Researcher: The target is a YdhG-like domain-containing protein from Bacillota, with this sequence: MSPIEEYIKNAPKNQQEMLNSMYYLLKNELCDANEKISYGMPTFYLDENIVHFAGMKNHLGFYPTPGPIAEFSIQLKDYKTSKGAIQFPYDQKLPEDLIKSIITFRKQEILNGKSSD

The starting minibinder is: MRRVLLSNSDLREMAEAEAIKTGETTPHVMFQLKLPGGIYIRLAFDLKENKLVAVIVIREADNDELPVTVTKEGNKVTIDYIDPLLDQ

Predicted complex (target, then binder):
Amino acid sequence: MSPIEEYIKNAPKNQQEMLNSMYYLLKNELCDANEKISYGMPTFYLDENIVHFAGMKNHLGFYPTPGPIAEFSIQLKDYKTSKGAIQFPYDQKLPEDLIKSIITFRKQEILNGKSSD
Amino acid sequence: MRRVLLSNSDLREMAEAEAIKTGETTPHVMFQLKLPGGIYIRLAFDLKENKLVAVIVIREADNDELPVTVTKEGNKVTIDYIDPLLDQ
Repeated sequence: MSPIEEYIKNAPKNQQEMLNSMYYLLKNELCDANEKISYGMPTFYLDENIVHFAGMKNHLGFYPTPGPIAEFSIQLKDYKTSKGAIQFPYDQKLPEDLIKSIITFRKQEILNGKSSD
Repeated sequence: MRRVLLSNSDLREMAEAEAIKTGETTPHVMFQLKLPGGIYIRLAFDLKENKLVAVIVIREADNDELPVTVTKEGNKVTIDYIDPLLDQ
């Protein structure tokens, strides 16, 4: 059992559906990446940390770093964002196509050796 | 509004120390600062780019993520956060 699967199993029940949805979306998009827990947060990584996520009180926190958030700022207008962070409320469906686009951009950032602010 | 003043060089030193302590092998180092009132700041610092790349402010009592603004002016890093339960 991966450490992220264990994290989700121990999360509050009302969070588990969205946490699982995010986990399997990331696992498919980042199939070659390793998994760990960093400071209580599920993390996908290779030579660098790619993304983190975590279950918060009323939302799933998604942390793809600032570059993707800046790139997709128009598409993220209806979500609360801050430095490196996006909030996905549990009472809404994950925007899977947008998340895939964010991950594709983040992978390209890592290949180019840059993280933008 | 609450304010935390830090320097980029201090954040880098904290990240370097945390990487040694935890055996972190990637350049993105996560660490945490505990503040008064049960507030935690979880930070990600990129040692390769020498910059802060995530700031997450959490109220421990209910695991709520608080609104935060991060400003950097040279070496000066300002983290401003709002606890809506206290700052309204």

Modeller: Every structure and binding outcome here is computed rather than measured.

Researcher: What does A54L do in the binder's fourth strand?

Modeller: It is predicted to impair binding severely. The alanine just grazes target K83 and G84, and with leucine the binder cannot be placed reliably. A bulky hydrophobic side chain may fit poorly against this target loop.

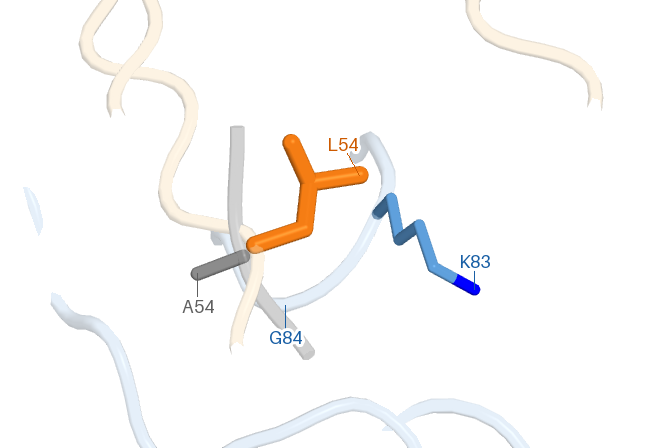
A54L laid onto the earlier pose, with the old side chain gray, the new one orange, and target K83 and G84 blue. The close-ups each come from a single predicted structure, whose polar contacts are dashed; the discussion ignores those that don't recur across predictions.

Researcher: What about T26R in a loop, with H28L in the second strand?

Modeller: Predicted binding is greatly impaired. Binder T26 rests against target D47 and E48, while binder H28 contacts target N49 and makes a backbone hydrogen bond to it. The variant's pose is uncertain, so I cannot say what replaces these contacts.

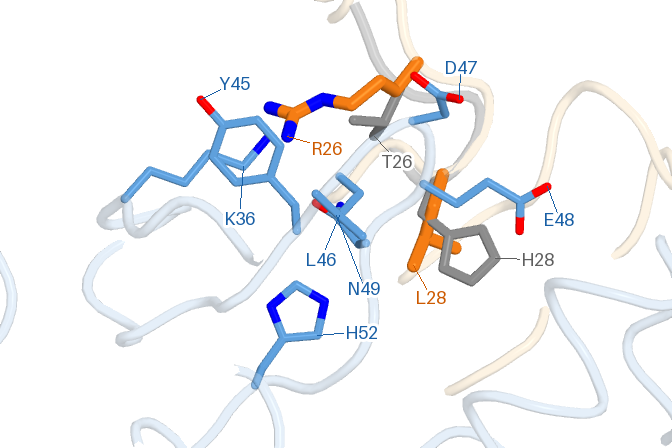
T26R and H28L laid onto the earlier pose, near target D47, E48 and N49.

Researcher: And T26V with H28M?

Modeller: This pair is predicted to impair binding too, though less severely, and again leaves the pose uncertain. Both mutations replace polar side chains with hydrophobic ones, which may suit the polar target loop from D47 to N49 poorly.

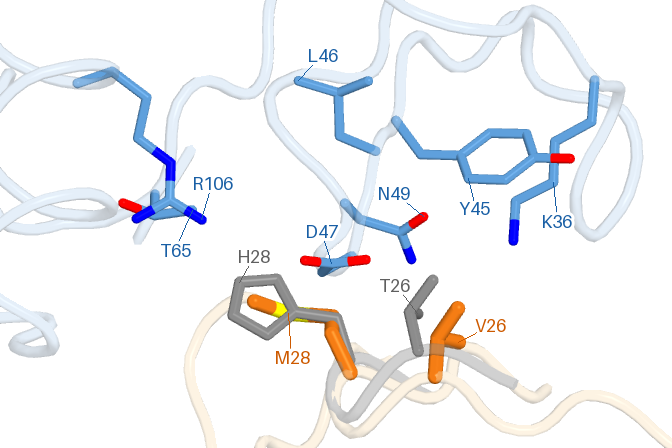
T26V and H28M laid onto the earlier pose, near target L46, D47 and N49.

Researcher: How does T22N in the helix fare alongside A54D?

Modeller: Together they are predicted to improve binding greatly, and this variant becomes the template. Binder T22 has no lasting target contact, whereas N22 hydrogen-bonds to target Y39. Binder D54 settles against target K83 and G84, hydrogen-bonding to S82 and the G84 backbone, so a short carboxylate seems to suit that loop. Elsewhere, binder T25 gains contact with target G113 and K114, and binder T26 hydrogen-bonds to target R106. Neither mutation can take the credit alone.

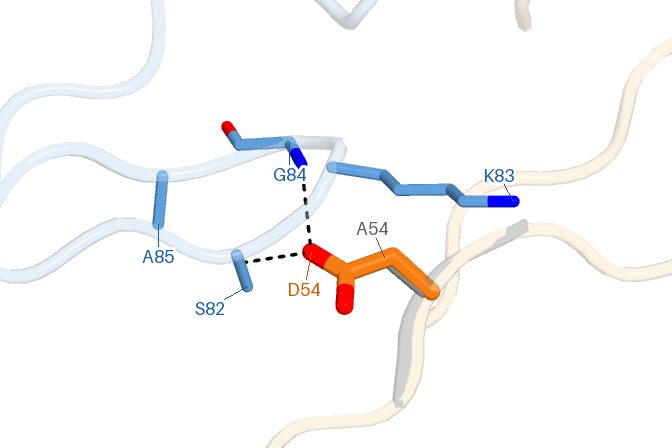
A54D beside target S82, K83, G84 and A85, with the old binder laid onto the new pose.

Researcher: On that template, what comes of N22H and H28L?

Modeller: They strongly impair predicted binding. Binder H22 keeps the hydrogen bond to target Y39, and position 28, which in this template lies against target P66, stays there as leucine. The losses appear at binder T25, which parts from target E48 and G113. The mutations may disturb the loop between them.

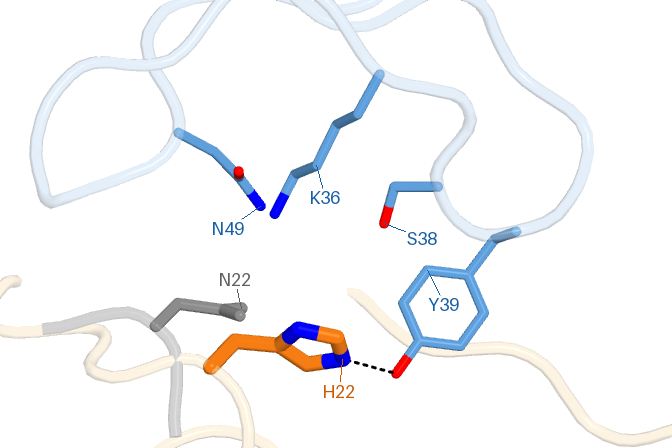
N22H with target K36, S38, Y39 and N49.

Researcher: What does A44S do in the third strand?

Modeller: Predicted binding is essentially unchanged, and the template keeps alanine. Either side chain only brushes target P66, so the added hydroxyl appears to contribute little.

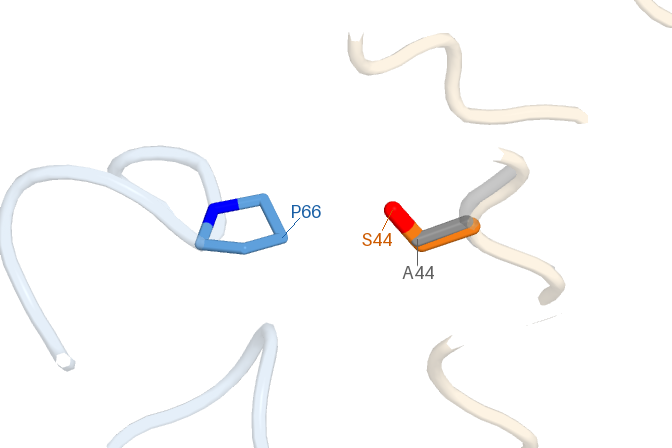
A44S beside target P66.

Researcher: How about F31Y in the second strand, with D54E?

Modeller: The pair is predicted to impair binding sharply. Either ring at binder position 31 only skims target Y39. Binder E54 still hydrogen-bonds to target S82 and touches G84, but loses the K83 contact and the bond to the G84 backbone. Glutamate may be too long for this loop, though F31Y could also contribute.

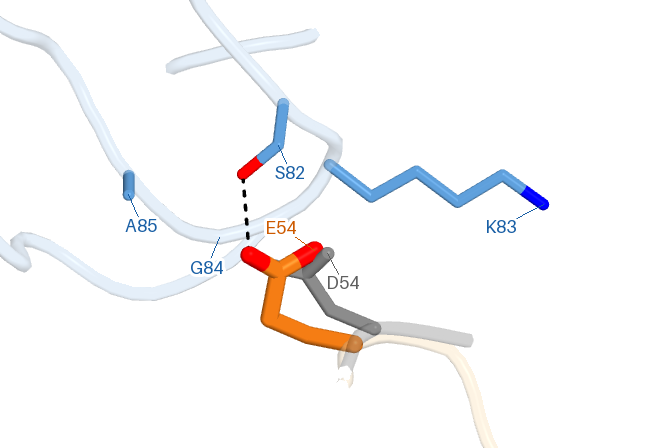
D54E with target S82, K83, G84 and A85.

Researcher: What happens with the loop mutation E24R, plus F31H?

Modeller: In the predictions, binding is badly impaired. Binder E24 sits near target E48, another negative charge, so arginine looks attractive, yet the variant has no dependable pose. Since binder F31 hardly reaches target Y39, histidine there might instead unsettle the binder's own fold.

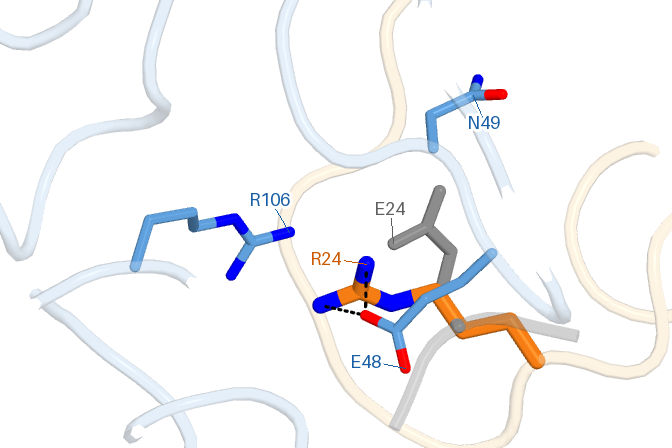
E24R with target E48, N49 and R106.

Researcher: And E18V, in the helix?

Modeller: It is predicted to impair binding. Binder E18 lies against target Y39 and hydrogen-bonds to it, while valine has no polar group and scarcely reaches the ring. Binder N22 also loses its bond to that tyrosine, and binder M30 loses contact with target Y39 and M41. The glutamate may help hold this whole patch in place.

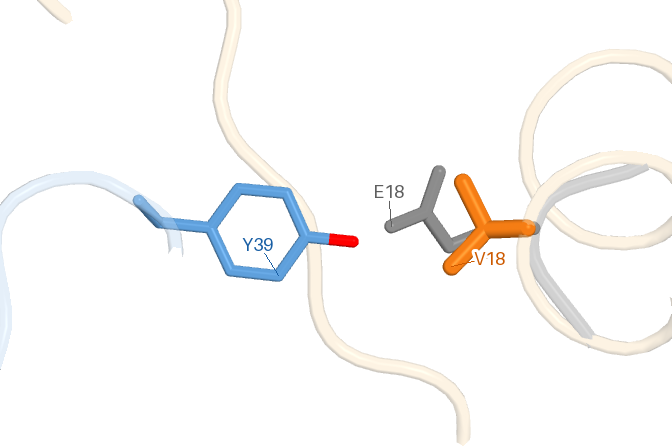
E18V beside target Y39.

Researcher: What about N22R, with V53W in the fourth strand?

Modeller: These are predicted to impair binding heavily. Binder R22 leans on target Y39 but hydrogen-bonds to S38 instead, and binder W53 meets target P66 and K83 more fully than valine does. Meanwhile, binder T25 loses its hold on target E48, and binder K51 approaches the similarly charged target K83. These costs may outweigh the added contact.

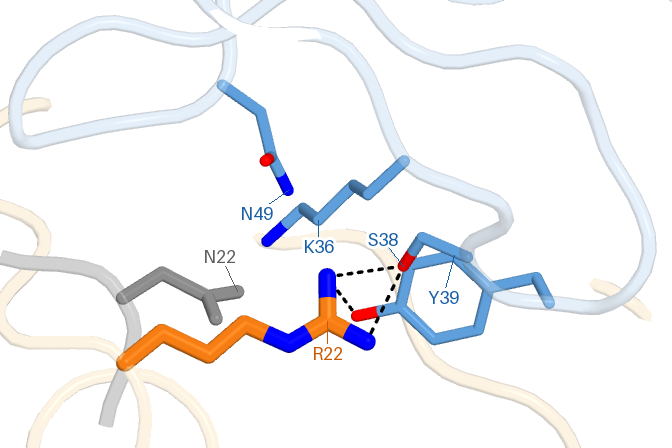
N22R with target K36, S38, Y39 and N49.

Researcher: How do M30V and I56M fare, in the second and fourth strands?

Modeller: Predicted binding is severely impaired. Binder M30 reaches across target Y39, M41, H52 and Y63, with a backbone hydrogen bond to Y39, whereas valine only grazes Y39 and H52. A long, flexible, hydrophobic side chain probably suits this largely aromatic surface. Binder M56 sits closer to target Y63 than isoleucine does, apparently without compensating.

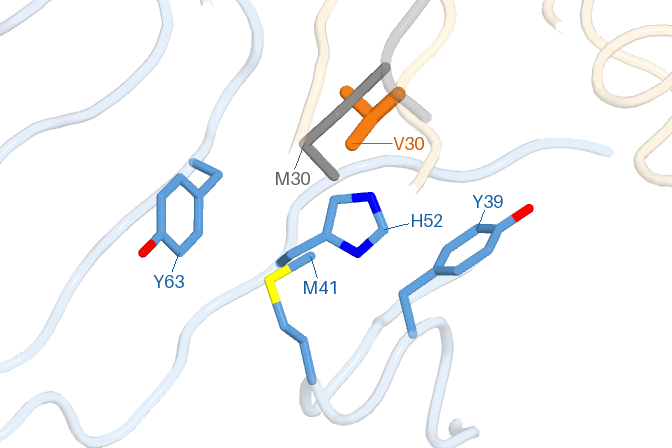
M30V with target Y39, M41, H52 and Y63.

Researcher: What does E24R do alone?

Modeller: It is predicted to impair binding, though less than with F31H. Arginine removes the like-charge pairing with target E48 but makes only glancing contact there, and binder M30 loses contact with target Y39, M41 and H52. The charge reversal may shift the binder off a more valuable patch.

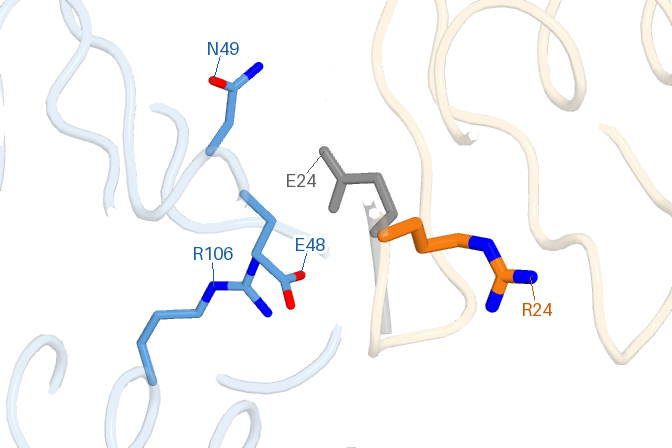
E24R near target E48, N49 and R106.

Researcher: And Q32E in the second strand, with N63Q in the fifth?

Modeller: That combination greatly impairs predicted binding. Binder Q32 rests on target Y39 and hydrogen-bonds to its backbone, while E32 hardly meets it. Binder Q63 keeps the backbone pairing with target K57 but loses the asparagine's bond to the target G55 backbone and its contact with target M56. Binder E18 and N22 also lose their bonds to target Y39. New contacts elsewhere, including binder V53 with target P66, seem insufficient to offset this.

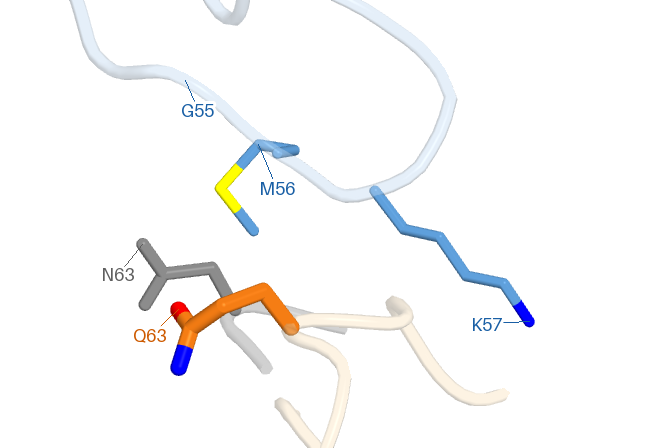
N63Q with target G55, M56 and K57.

Researcher: What follows from D54V with the loop mutation D62K?

Modeller: The prediction is strongly impaired binding, with no trustworthy pose. Valine cannot make the aspartate's hydrogen bonds to target S82 and G84, and lysine puts a positive charge where binder D62 forms a salt bridge with target K57. Either could account for the loss.

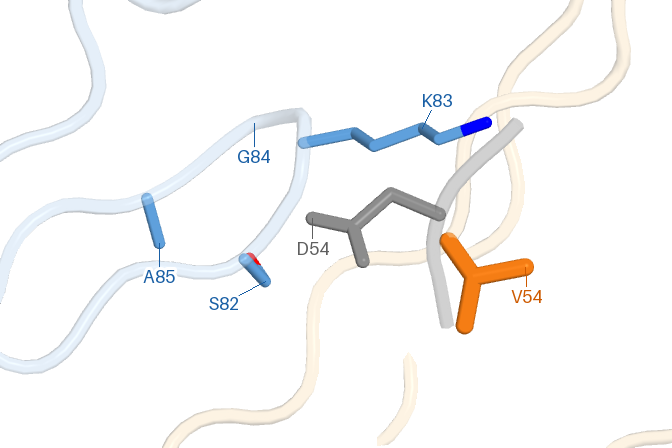
D54V laid onto the earlier pose, near target S82, K83, G84 and A85.

Researcher: How does A44T fare?

Modeller: It is predicted to improve binding and joins the template. Threonine sits against target P66, which alanine only brushes. Because serine changes little here, the likely benefit is threonine's extra methyl group meeting the proline ring. The gain comes despite binder M30 losing contact with target Y63.

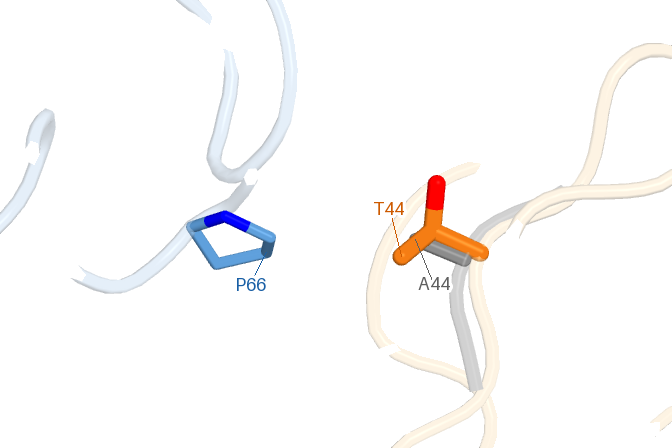
A44T beside target P66.

Researcher: What about T25Y in the loop, with H28Y?

Modeller: They are predicted to impair binding greatly. Binder Y25 keeps the backbone bond and contact with target E48, but loses threonine's other hydrogen bond to it and the contacts with target G113 and K114. Binder Y28 stays against target P66. Binder T26 parts from target R106 and E109, and binder N22 loses its bond to target Y39, suggesting that the added bulk displaces the loop.

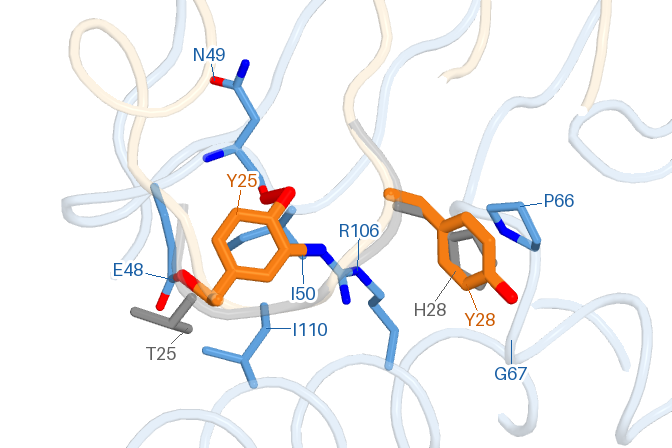
T25Y and H28Y with target residues including E48, N49, P66 and R106.

Researcher: And Y40K with R42I, both in the third strand?

Modeller: Predicted binding improves, and both enter the template. Binder Y40 has no stable target contact, while K40 hydrogen-bonds to the backbone of target Y39. Binder I42 only skims that tyrosine, giving up arginine's contact with target M41 and bond to target Y63. However, binder M30 and I56 now lie against Y63, perhaps because the smaller residue makes room. Binder E65 loses its contacts with target M56 and Q87, and the two mutations' contributions cannot be separated.

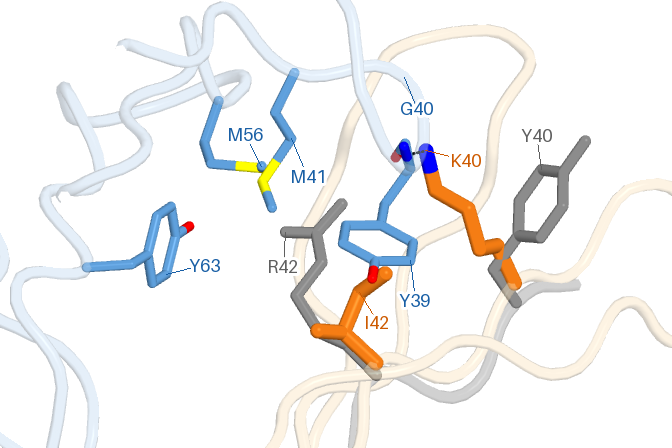
Y40K and R42I with target Y39, G40, M41, M56 and Y63.

Researcher: What do T44A and D62W do together?

Modeller: They are predicted to impair binding. Alanine gives up the close fit with target P66, consistent with the earlier comparison at this position. Tryptophan lies against target K57 but cannot form the aspartate's salt bridge, though its own cost is not isolated.

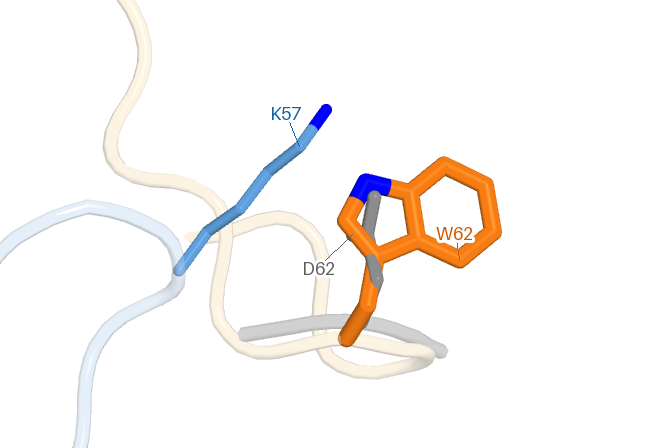
D62W beside target K57.

Researcher: Which design ranks best overall?

Modeller: The template carrying T22N, Y40K, R42I, A44T and A54D. Together these are predicted to improve binding greatly over the start, with a confidently modelled interface. Its sequence is: MRRVLLSNSDLREMAEAEAIKNGETTPHVMFQLKLPGGIKIILTFDLKENKLVDVIVIREADNDELPVTVTKEGNKVTIDYIDPLLDQ

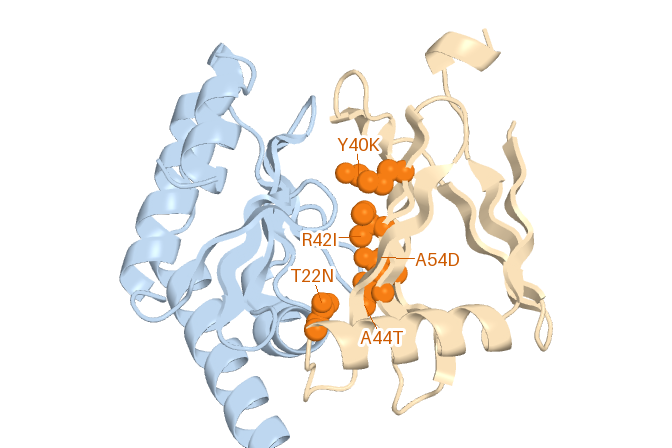
The final complex, with the target pale blue, the binder pale orange, and side chains that differ from the start as orange spheres.

Researcher: What does this target want from a binder?

Modeller: The predictions favor polar partners around target Y39, supplied by binder E18, N22, Q32 and K40. Beside them they favor hydrophobic cover, with binder M30 spanning target Y39, M41, H52 and Y63. Compact side chains are preferred elsewhere: aspartate at binder position 54 for target S82 and G84, threonine at 44 for target P66, and threonines at 25 and 26 for target E48 and the helix bearing R106. Binder D62 and N63 add a salt bridge and hydrogen bonds along target G55 to K57.

The predictions disfavor hydrophobic or longer side chains at binder position 54, bulk at 22, 25 and 26, valine at 18 or 30, arginine at 24, and losing the negative charge at 62. Many of these preferences come from paired mutations, so they are less certain than those seen singly.